A minibinder against a Mumia GNAT acetyltransferase

A glutamate held between two binder arginines is the most distinctive residue of this site. It belongs to the target, a GNAT family acetyltransferase from Mumia, whose partner here is a 94-residue minibinder. Every structure and every change in binding described below comes from computation, not from measurement.

Target sequence: MEIVDLTTEHADDIVTWRYPEPYGCYDLTGMEPQHFTDLTNGFFALVDSERLIGYRCYGAEGQVPGFAYDDRALDIGGGLRPELTGQGLGHEAISTALDFARARFAPSQFRVTVAEFNVRALKVVDALGFSAVDKFESPANERPYVVLTRTA

Starting binder: DRDRDRDRRRRLIARIYRRLFEEFRFFTLFTYEELKELFYEFFREENPDDYDDGSFSPDSEDFEDLFEEFLRLGMVRKSDGRFRMQLADPGNVL

In silico complex, binder last:
């Protein structure tokens, strides 16, 4: 796996992704491809042998509305292609994301915000050394979230 | 008490966020003035008796307080001199 610049072809693919329940909240319905290709939004492509397998985002686009995030940590977001979810790729995907961010952004801490129902993601980030530091319910979707951090 | 007031405030924010989504969706850029007008429409719809005498003006300090809170909580984000709605949950599907 590696992280590369996100192309227009990647963006056109990503906006079509639809996830099986209960992960339908991660669908990218109505997102313009240009949102992914705007370099100021911090999106990158996750590829394996040049095949698009996911996307990663760093910064404000990795945040969930309803929490007063500080600037002490770099926020991490993203997801795998729907047909690749639930196949044990999460640990390598997030580990690759952290290695890339260390080299590119040199943060002092990482932060991830995960919905409480998303036990799969919570297990992966726990195994990668993230610890829960706060919880909140987002006004945007009325869903409970865990905020987790780790040293870089 | 303070917990009940906090809960009322968060529910208000949720209702306004849904109203913004009905009007703008996620990717429409809008101005400060367009946002202010939508907030005024929301308050008029929610409190019709408070504005039936023809004098309409939610306290501008109330709008400014809510707008600052929307920015602080990342409900909207500044983009190219305008604003857009923040995505509800952009990630960590593994």
């Amino acid at each position: 796996m590696e992280i590369v610049d996100l192309t227009t072809e990647h963006a056109d693919d990503i906006v079509t992704w639809r996830y099986p329940e209960p992960y339908g909240c991660y669908d990218l319905t109505g997102m313009e491809p240009q949102h992914f290709t705007d370099l100021t939004n911090g999106f990158f492509a996750l590829v394996d042998s040049e095949r698009l397998i996911g996307y990663r985002c760093y910064g404000a686009e990795g945040q969930v509305p309803g929490f007063a995030y500080d600037d002490r940590a770099l926020d991490i977001g993203g997801g795998l292609r729907p047909e690749l979810t639930g196949q044990g790729l999460g640990h390598e995907a997030i580990s690759t994301a952290l290695d890339f961010a260390r080299a590119r952004f040199a943060p002092s801490q990482f932060r991830v915000t995960v919905a409480e129902f998303n036990v799969r993601a919570l297990k992966v980030v726990d195994a990668l050394g993230f610890s829960a530091v706060d919880k909140f319910e987002s006004p945007a979707n009325e869903r409970p979230y865990v905020v987790l951090t780790r040293t870089a | 008490d303070r917990d009940r007031d906090r809960d009322r405030r968060r529910r208000l924010i949720a209702r306004i966020y849904r109203r913004l989504f009905e009007e703008f969706r996620f990717f429409t850029l809008f101005t400060y003035e367009e946002l202010k007008e939508l907030f005024y429409e929301f308050f008029r719809e929610e409190n019709p008796d408070d504005y039936d005498d023809g004098s309409f003006s939610p306290d501008s300090e109330d709008f400014e307080d809510l707008f600052e809170e929307f920015l602080r909580l990342g409900m909207v984000r500044k983009s190219d001199g305008r604003f857009r709605m923040q995505l509800a949950d952009p990630g960590n599907v593994l």

The glutamate is target Glu61, and its salt bridges are to Arg77 and Arg84 on the binder's two strands. The binder's first helix rests on target Pro139 and Ala140, its third helix ends against target Gly66 to Ala68, and its C-terminal tail runs along target Gly78 to Leu80. Each variant is built on the running best and compared with it.

1. Arg84Tyr and Ala88Ile alter one of the arginines paired with target Glu61 and a loop alanine that only grazes the target near Pro65 and Ala140. Affinity is expected to stay about the same, so the starting design remains the running best. Tyr84 hydrogen bonds to Glu61, while Ile88 packs against target Leu28, Met31, Phe43 and Tyr55. A neutral donor may be an adequate partner for the glutamate, or the new packing may offset a weaker bond.

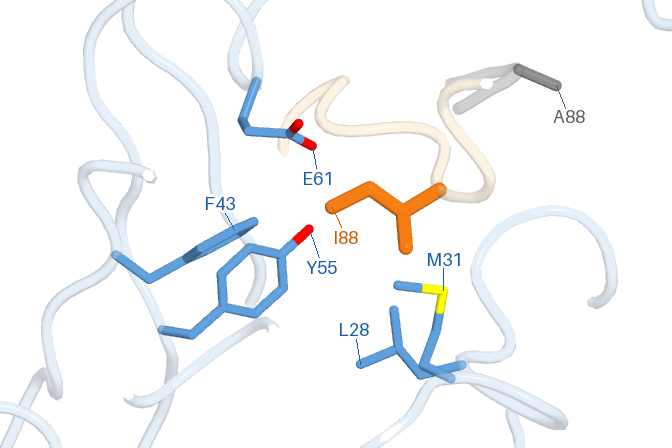
Ala88Ile near target Leu28, Met31, Phe43 and Tyr55, with the old binder laid onto the new pose, the old side chain gray, the new one orange and target residues blue. These views use one predicted model apiece and draw its polar contacts as dashes; the description keeps to bonds found in a majority of the models.

2. Ser79Val changes a strand residue with no lasting target contact, and Leu94Phe changes the terminal residue, which lies among target Gly90, Ile94, Ala121 and Val124. The pair is expected to enhance affinity and becomes the running best. Phe94 keeps the backbone hydrogen bond to target Gly86 and gives up Val124, but adds Arg56, Leu80 and Ala93. Val79 still makes no steady contact. The larger ring plausibly fills this mostly nonpolar pocket better, although valine, which favors strands, could help by steadying the fold.

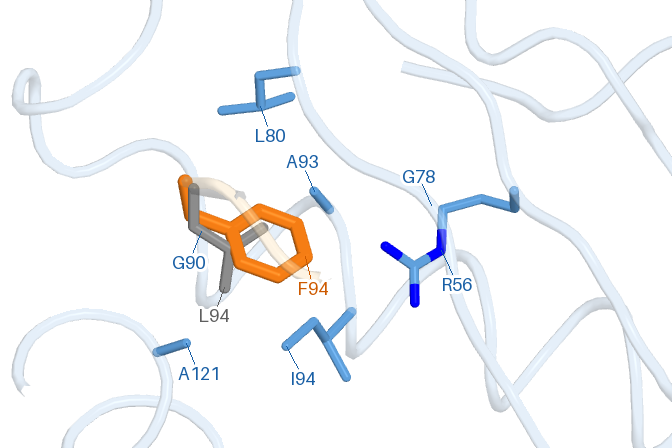
Leu94Phe among target Arg56, Leu80, Gly90, Ala93, Ile94 and Ala121.

3. Arg77Glu reverses the charge of a residue that, in the running best, forms a salt bridge with target Glu61, hydrogen bonds to Asn41 and packs against Ala60. It is expected to reduce affinity sharply and is not kept. The complex can no longer be modelled with confidence, so new contacts cannot be described. Repulsion between the two carboxylates is the likely cause.

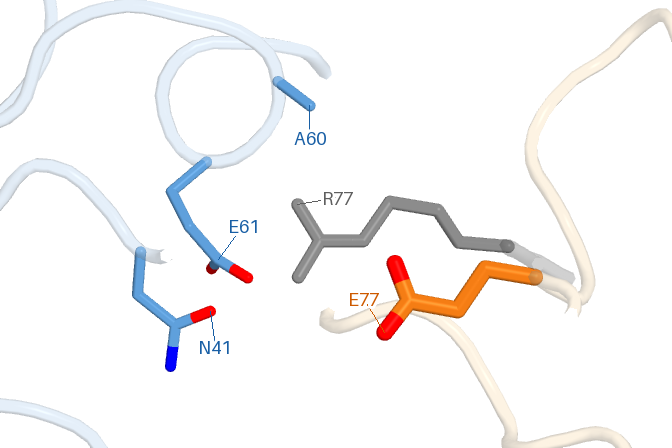
Arg77Glu with target Asn41, Ala60 and Glu61.

4. Arg84Phe puts an aromatic ring in place of the other arginine bridging to target Glu61. A large loss of affinity is predicted, and Arg84 stays. Phe84 finds no steady partner, and binder Arg10 loses its contacts with target Glu137 and Pro139, though binder Gln86 now bonds to Glu61. Phenylalanine lacks the hydroxyl of the tyrosine in variant 1, which suggests that this position needs a hydrogen bond donor. The comparison is imperfect because that variant also carried Ile88.

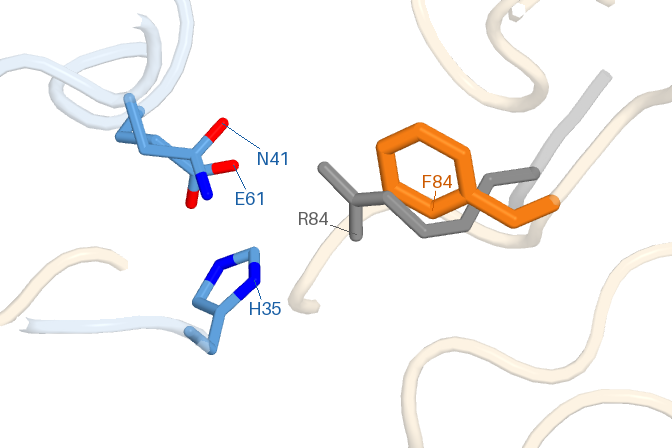
Arg84Phe with target His35, Asn41 and Glu61.

5. Asp89Leu replaces a tail residue that packs against target Tyr26 and Tyr145 and hydrogen bonds to the latter. Little change in affinity is expected, and the running best stands. Leu89 turns to target Met31 and Phe43, while binder Pro90 picks up Tyr26 and Leu28. The tail appears to trade a polar contact for nonpolar packing of similar worth.

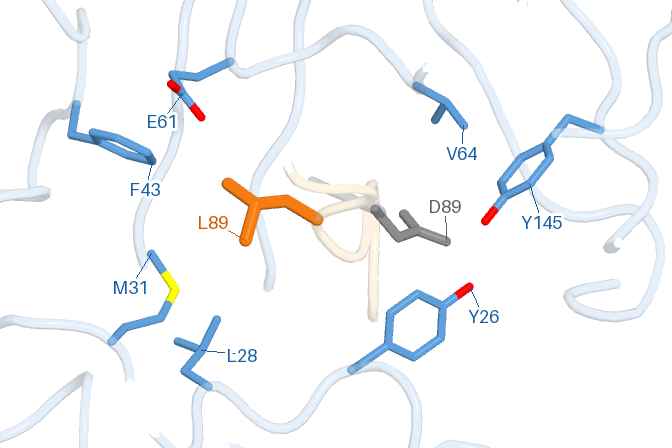
Asp89Leu with target Tyr26, Met31, Phe43 and Tyr145.

6. Arg10Met removes the charge from a first-helix residue that, in the running best, forms a salt bridge with target Glu137 and packs against Pro139. Predicted affinity is essentially unchanged, and the mutation is not adopted. Met10 retains only the Pro139 contact. This salt bridge therefore seems to contribute little, perhaps because water competes well for both charges.

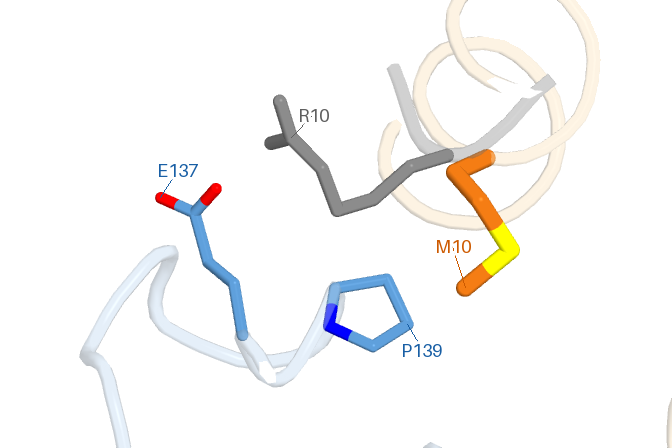
Arg10Met beside target Glu137 and Pro139.

7. Leu73Gln changes a residue that packs against target Gly66 and Phe67, and Arg77Phe replaces the arginine that engages Asn41, Ala60 and Glu61. Together they are expected to reduce affinity greatly, and both are dropped. Gln73 keeps its backbone hydrogen bond to Gly66 but leaves Phe67, and Phe77 touches only Ala60. Binder Arg10 also loses its contacts. In light of variant 3, the missing Glu61 salt bridge is a likely contributor, but the polar residue at 73 may share the blame.

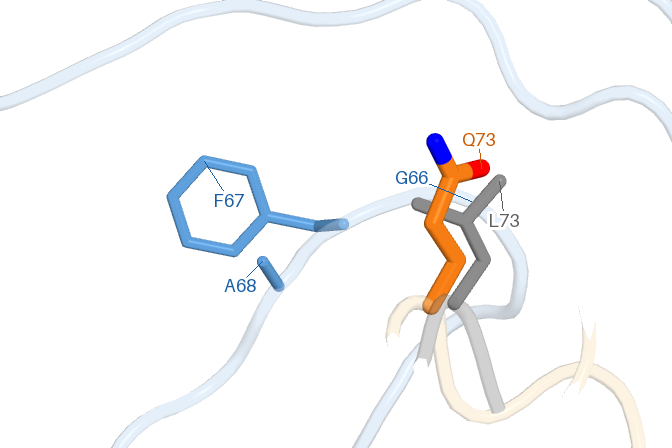
Leu73Gln beside target Gly66, Phe67 and Ala68.

8. Asn92Gly strips the side chain from a tail residue that hydrogen bonds to the backbone of target Thr113 and, through its own backbone, to Gly78 and Asn118. The prediction is for similar affinity, so Asn92 is retained. Gly92 loses the Thr113 bond and preserves the other two. The main chain seems to do most of the work here.

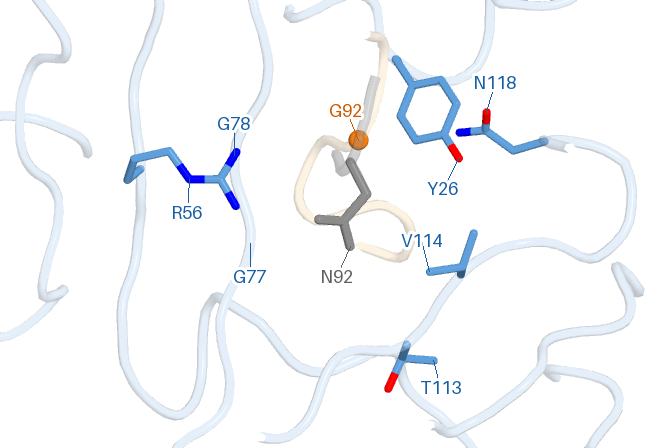
Asn92Gly near target Gly78, Thr113 and Asn118.

9. Leu73Phe enlarges the residue lying on target Gly66 and Phe67, while Phe94Leu restores the original residue in the pocket around target Leu80, Ile94 and Ala121. This combination is expected to reduce affinity and is set aside. Phe73 adds a contact with target Ala68. Leu94 regains Val124 but no longer reaches Arg56 or Ala93. With binder Val79 still present, the result fits a preference for phenylalanine at 94, although a cost from Phe73 cannot be excluded.

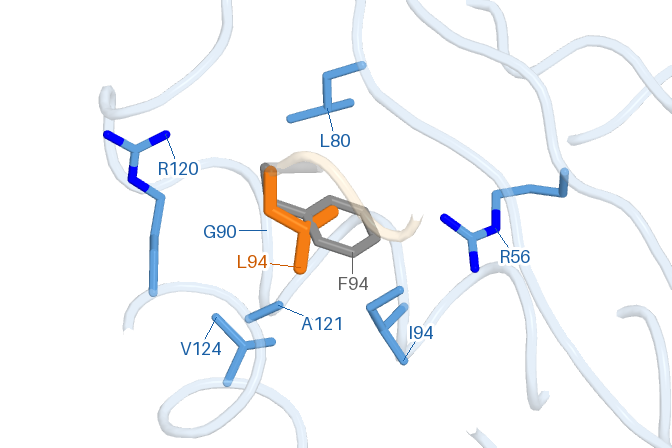
Phe94Leu among target Arg56, Leu80, Gly90, Ile94, Ala121 and Val124.

10. Ala14Leu enlarges a helix residue resting on target Pro139, and Asp89Leu again removes the aspartate that contacts target Tyr26 and Tyr145. Lower affinity is predicted, leaving the running best as it was. Leu89 packs against Met31 and Phe43 as before, but Leu14 only brushes Pro139, and binder Arg10 loses both Glu137 and Pro139. Since Asp89Leu alone was neutral, suspicion falls on Leu14, whose bulk may shift the helix off the proline.

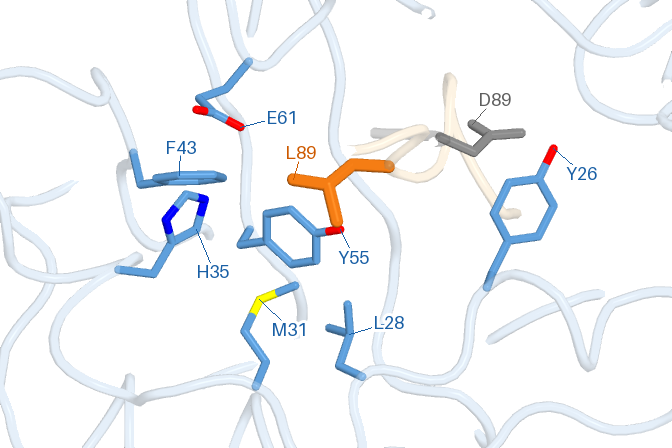
Asp89Leu with target Tyr26, Leu28, Met31 and Phe43.

11. Gly74Arg adds a long side chain to a loop residue that makes only glancing contact with target Pro65. It is expected to enhance affinity, and the variant becomes the running best, carrying Val79 and Phe94 with it. Arg74 packs against target Gln63 and Tyr69 and hydrogen bonds to Gln63 and the Tyr69 backbone. Binder Leu73 also reaches target Ala68. Arginine probably suits this loop because it offers both a long stem for packing and donors at its tip.

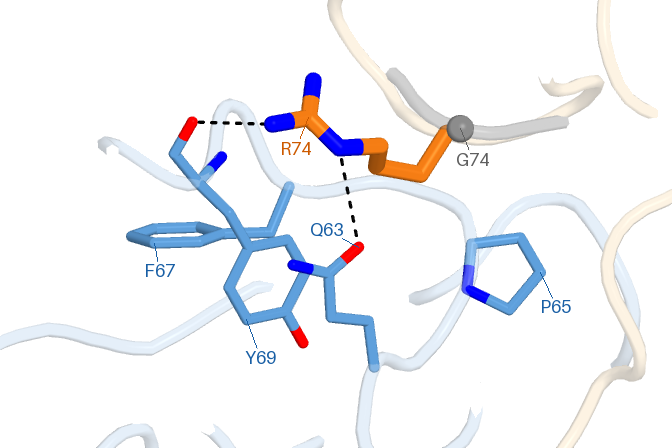
Gly74Arg with target Gln63, Pro65, Phe67 and Tyr69.

12. Asp5Ala alters a helix residue with no steady target contact. Val93Gly removes a side chain packed against target Tyr19, Tyr23 and Tyr26, at a residue whose backbone bonds to Leu80. No appreciable change in affinity is expected, and neither mutation is kept. Ala5 remains without a partner, while Gly93 takes over the backbone bonds to target Gly78 and Asn118 from binder Asn92. The tail seems to slide into another register, which may make up for the lost tyrosine packing.

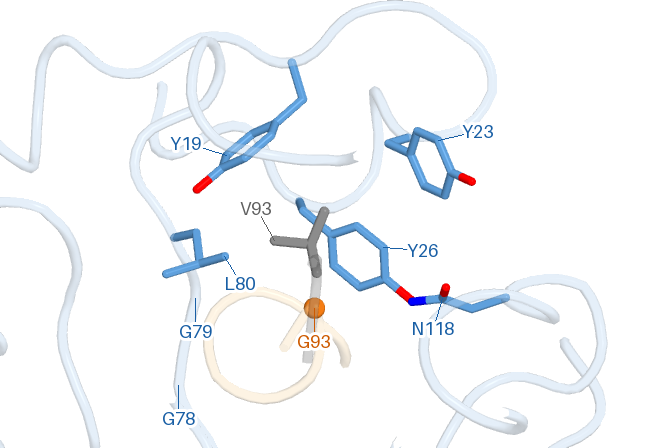
Val93Gly near target Tyr19, Tyr23, Tyr26, Gly78, Leu80 and Asn118.

13. Leu73Ile reshapes the residue on target Gly66, Phe67 and Ala68, and Val93Gly again removes the valine from the three target tyrosines. Affinity is predicted to hold level, so the running best is unchanged. Ile73 keeps its packing and adds a backbone bond to Phe67. Gly93 again bonds to Gly78 and Asn118, while binder Phe94 loses target Gly86 and Gly90. These gains and losses may roughly cancel.

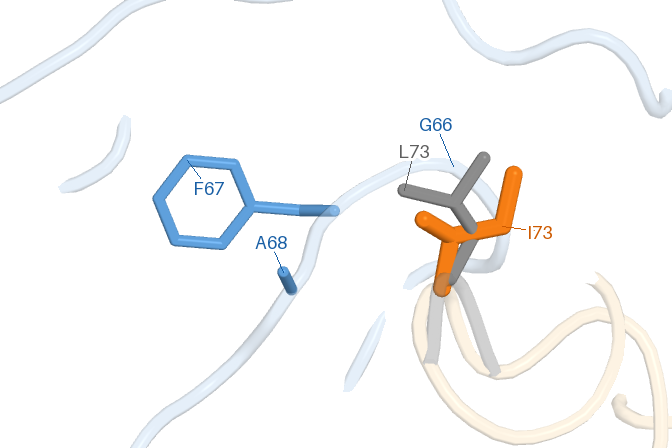
Leu73Ile beside target Gly66, Phe67 and Ala68.

14. Phe26Ile changes a binder loop residue with no consistent target contact, and Asn92Arg lengthens the residue bonded to target Gly78, Thr113 and Asn118. The two are expected to reduce affinity and are not carried forward. Ile26 touches target Met31. Arg92 reaches target Tyr26 and Gly62 and keeps bonds to Thr113 and Asn118, but loses Gly78. Binder Arg10 and Ile13 also leave target Pro139, so the new contacts may come at the price of a poorer overall fit.

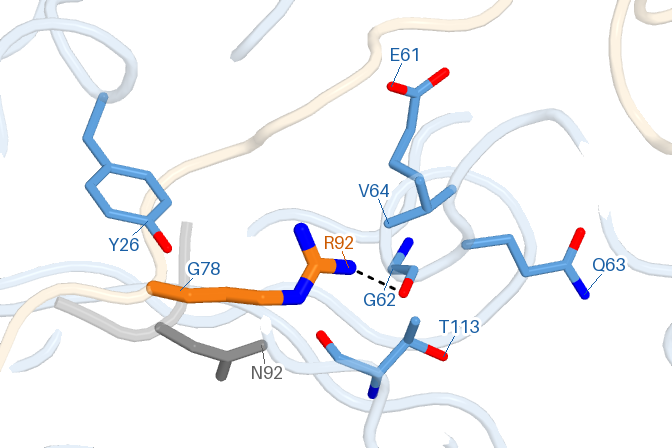
Asn92Arg with target Tyr26, Gly62, Gly78 and Thr113.

15. Asn92Arg now stands alone, replacing the same asparagine and its three hydrogen bonds. Predicted affinity falls, and Asn92 stays. Arg92 again turns toward target Tyr26 and Gly62, this time losing all three original bonds, and binder Arg10 and Ile13 again lose Pro139. The arginine is thus enough to account for the previous result. As glycine was tolerated, the likely problem is a long side chain drawing the tail away from Gly78.

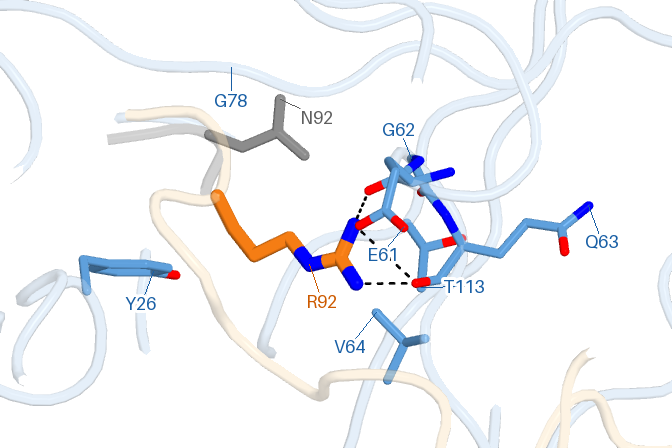
Asn92Arg near target Tyr26, Gly62, Gln63, Gly78 and Thr113.

16. Ala88Leu enlarges the alanine that lightly touches target Val64, Pro65, Ala140, Asn141 and Tyr145. The mutation is expected to reduce affinity and is discarded. Leu88 packs against Ala140 alone, and the contacts do not clearly explain the decline. Size is unlikely to be the whole reason, since Ile88 found a different, nonpolar surface in variant 1, albeit alongside Tyr84.

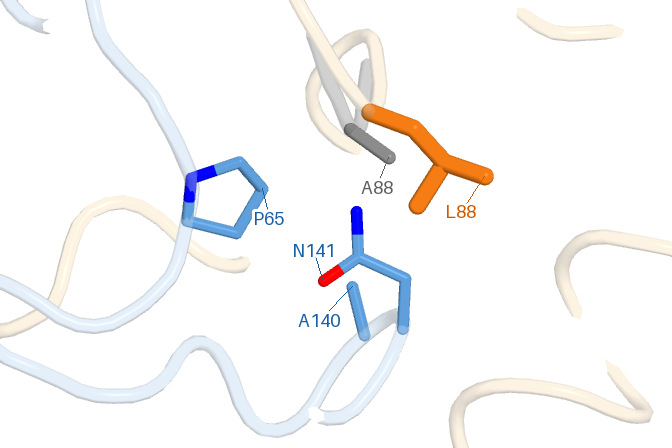
Ala88Leu near target Pro65, Ala140 and Asn141.

17. Leu73Ile, on its own, replaces the leucine that covers target Gly66, Phe67 and Ala68 and bonds to the Gly66 backbone. Affinity is expected to be much the same, and Leu73 is retained. Ile73 adds the backbone bond to Phe67 but loses Ala68. Either aliphatic shape appears to suit this surface.

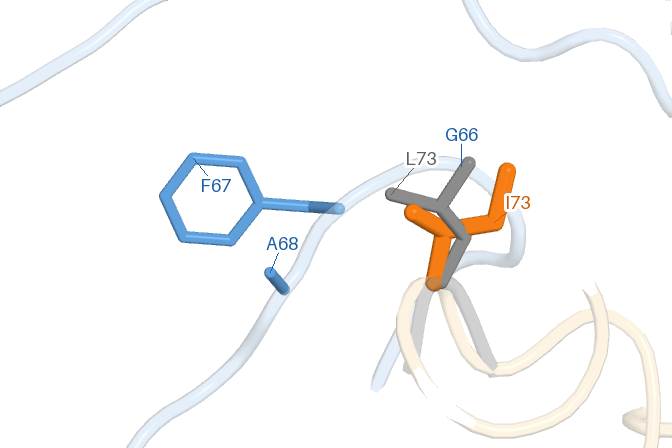
Leu73Ile against target Gly66, Phe67 and Ala68.

The overall best is variant 11, which combines Gly74Arg, Ser79Val and Leu94Phe. Its interface is modelled with confidence, and it is expected to enhance affinity greatly relative to the starting design.

Final binder: DRDRDRDRRRRLIARIYRRLFEEFRFFTLFTYEELKELFYEFFREENPDDYDDGSFSPDSEDFEDLFEEFLRLRMVRKVDGRFRMQLADPGNVF

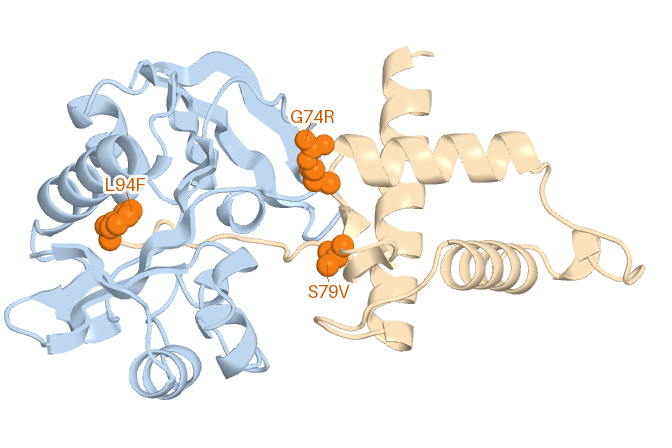
The final complex, with the target pale blue, the binder pale orange and the side chains changed by Gly74Arg, Ser79Val and Leu94Phe as orange spheres.

For this target, the predictions favor arginines at binder positions 77 and 84 to pair with target Glu61, though tyrosine at 84 may serve. They favor a further arginine at 74, reaching target Gln63 and Tyr69, and leucine or isoleucine at 73 against target Gly66 and Phe67. In the tail, they favor asparagine or glycine at 92 with backbone bonding to target Gly78, and probably phenylalanine at 94 in the pocket lined by target Leu80, Ile94 and Ala121. Binder positions 10, 89 and 93 appear more forgiving. The predictions argue against a negative charge at 77, a side chain unable to bond to Glu61 at 77 or 84, arginine at 92, leucine at 88 and, less certainly, added bulk at 14, where the first helix meets target Pro139.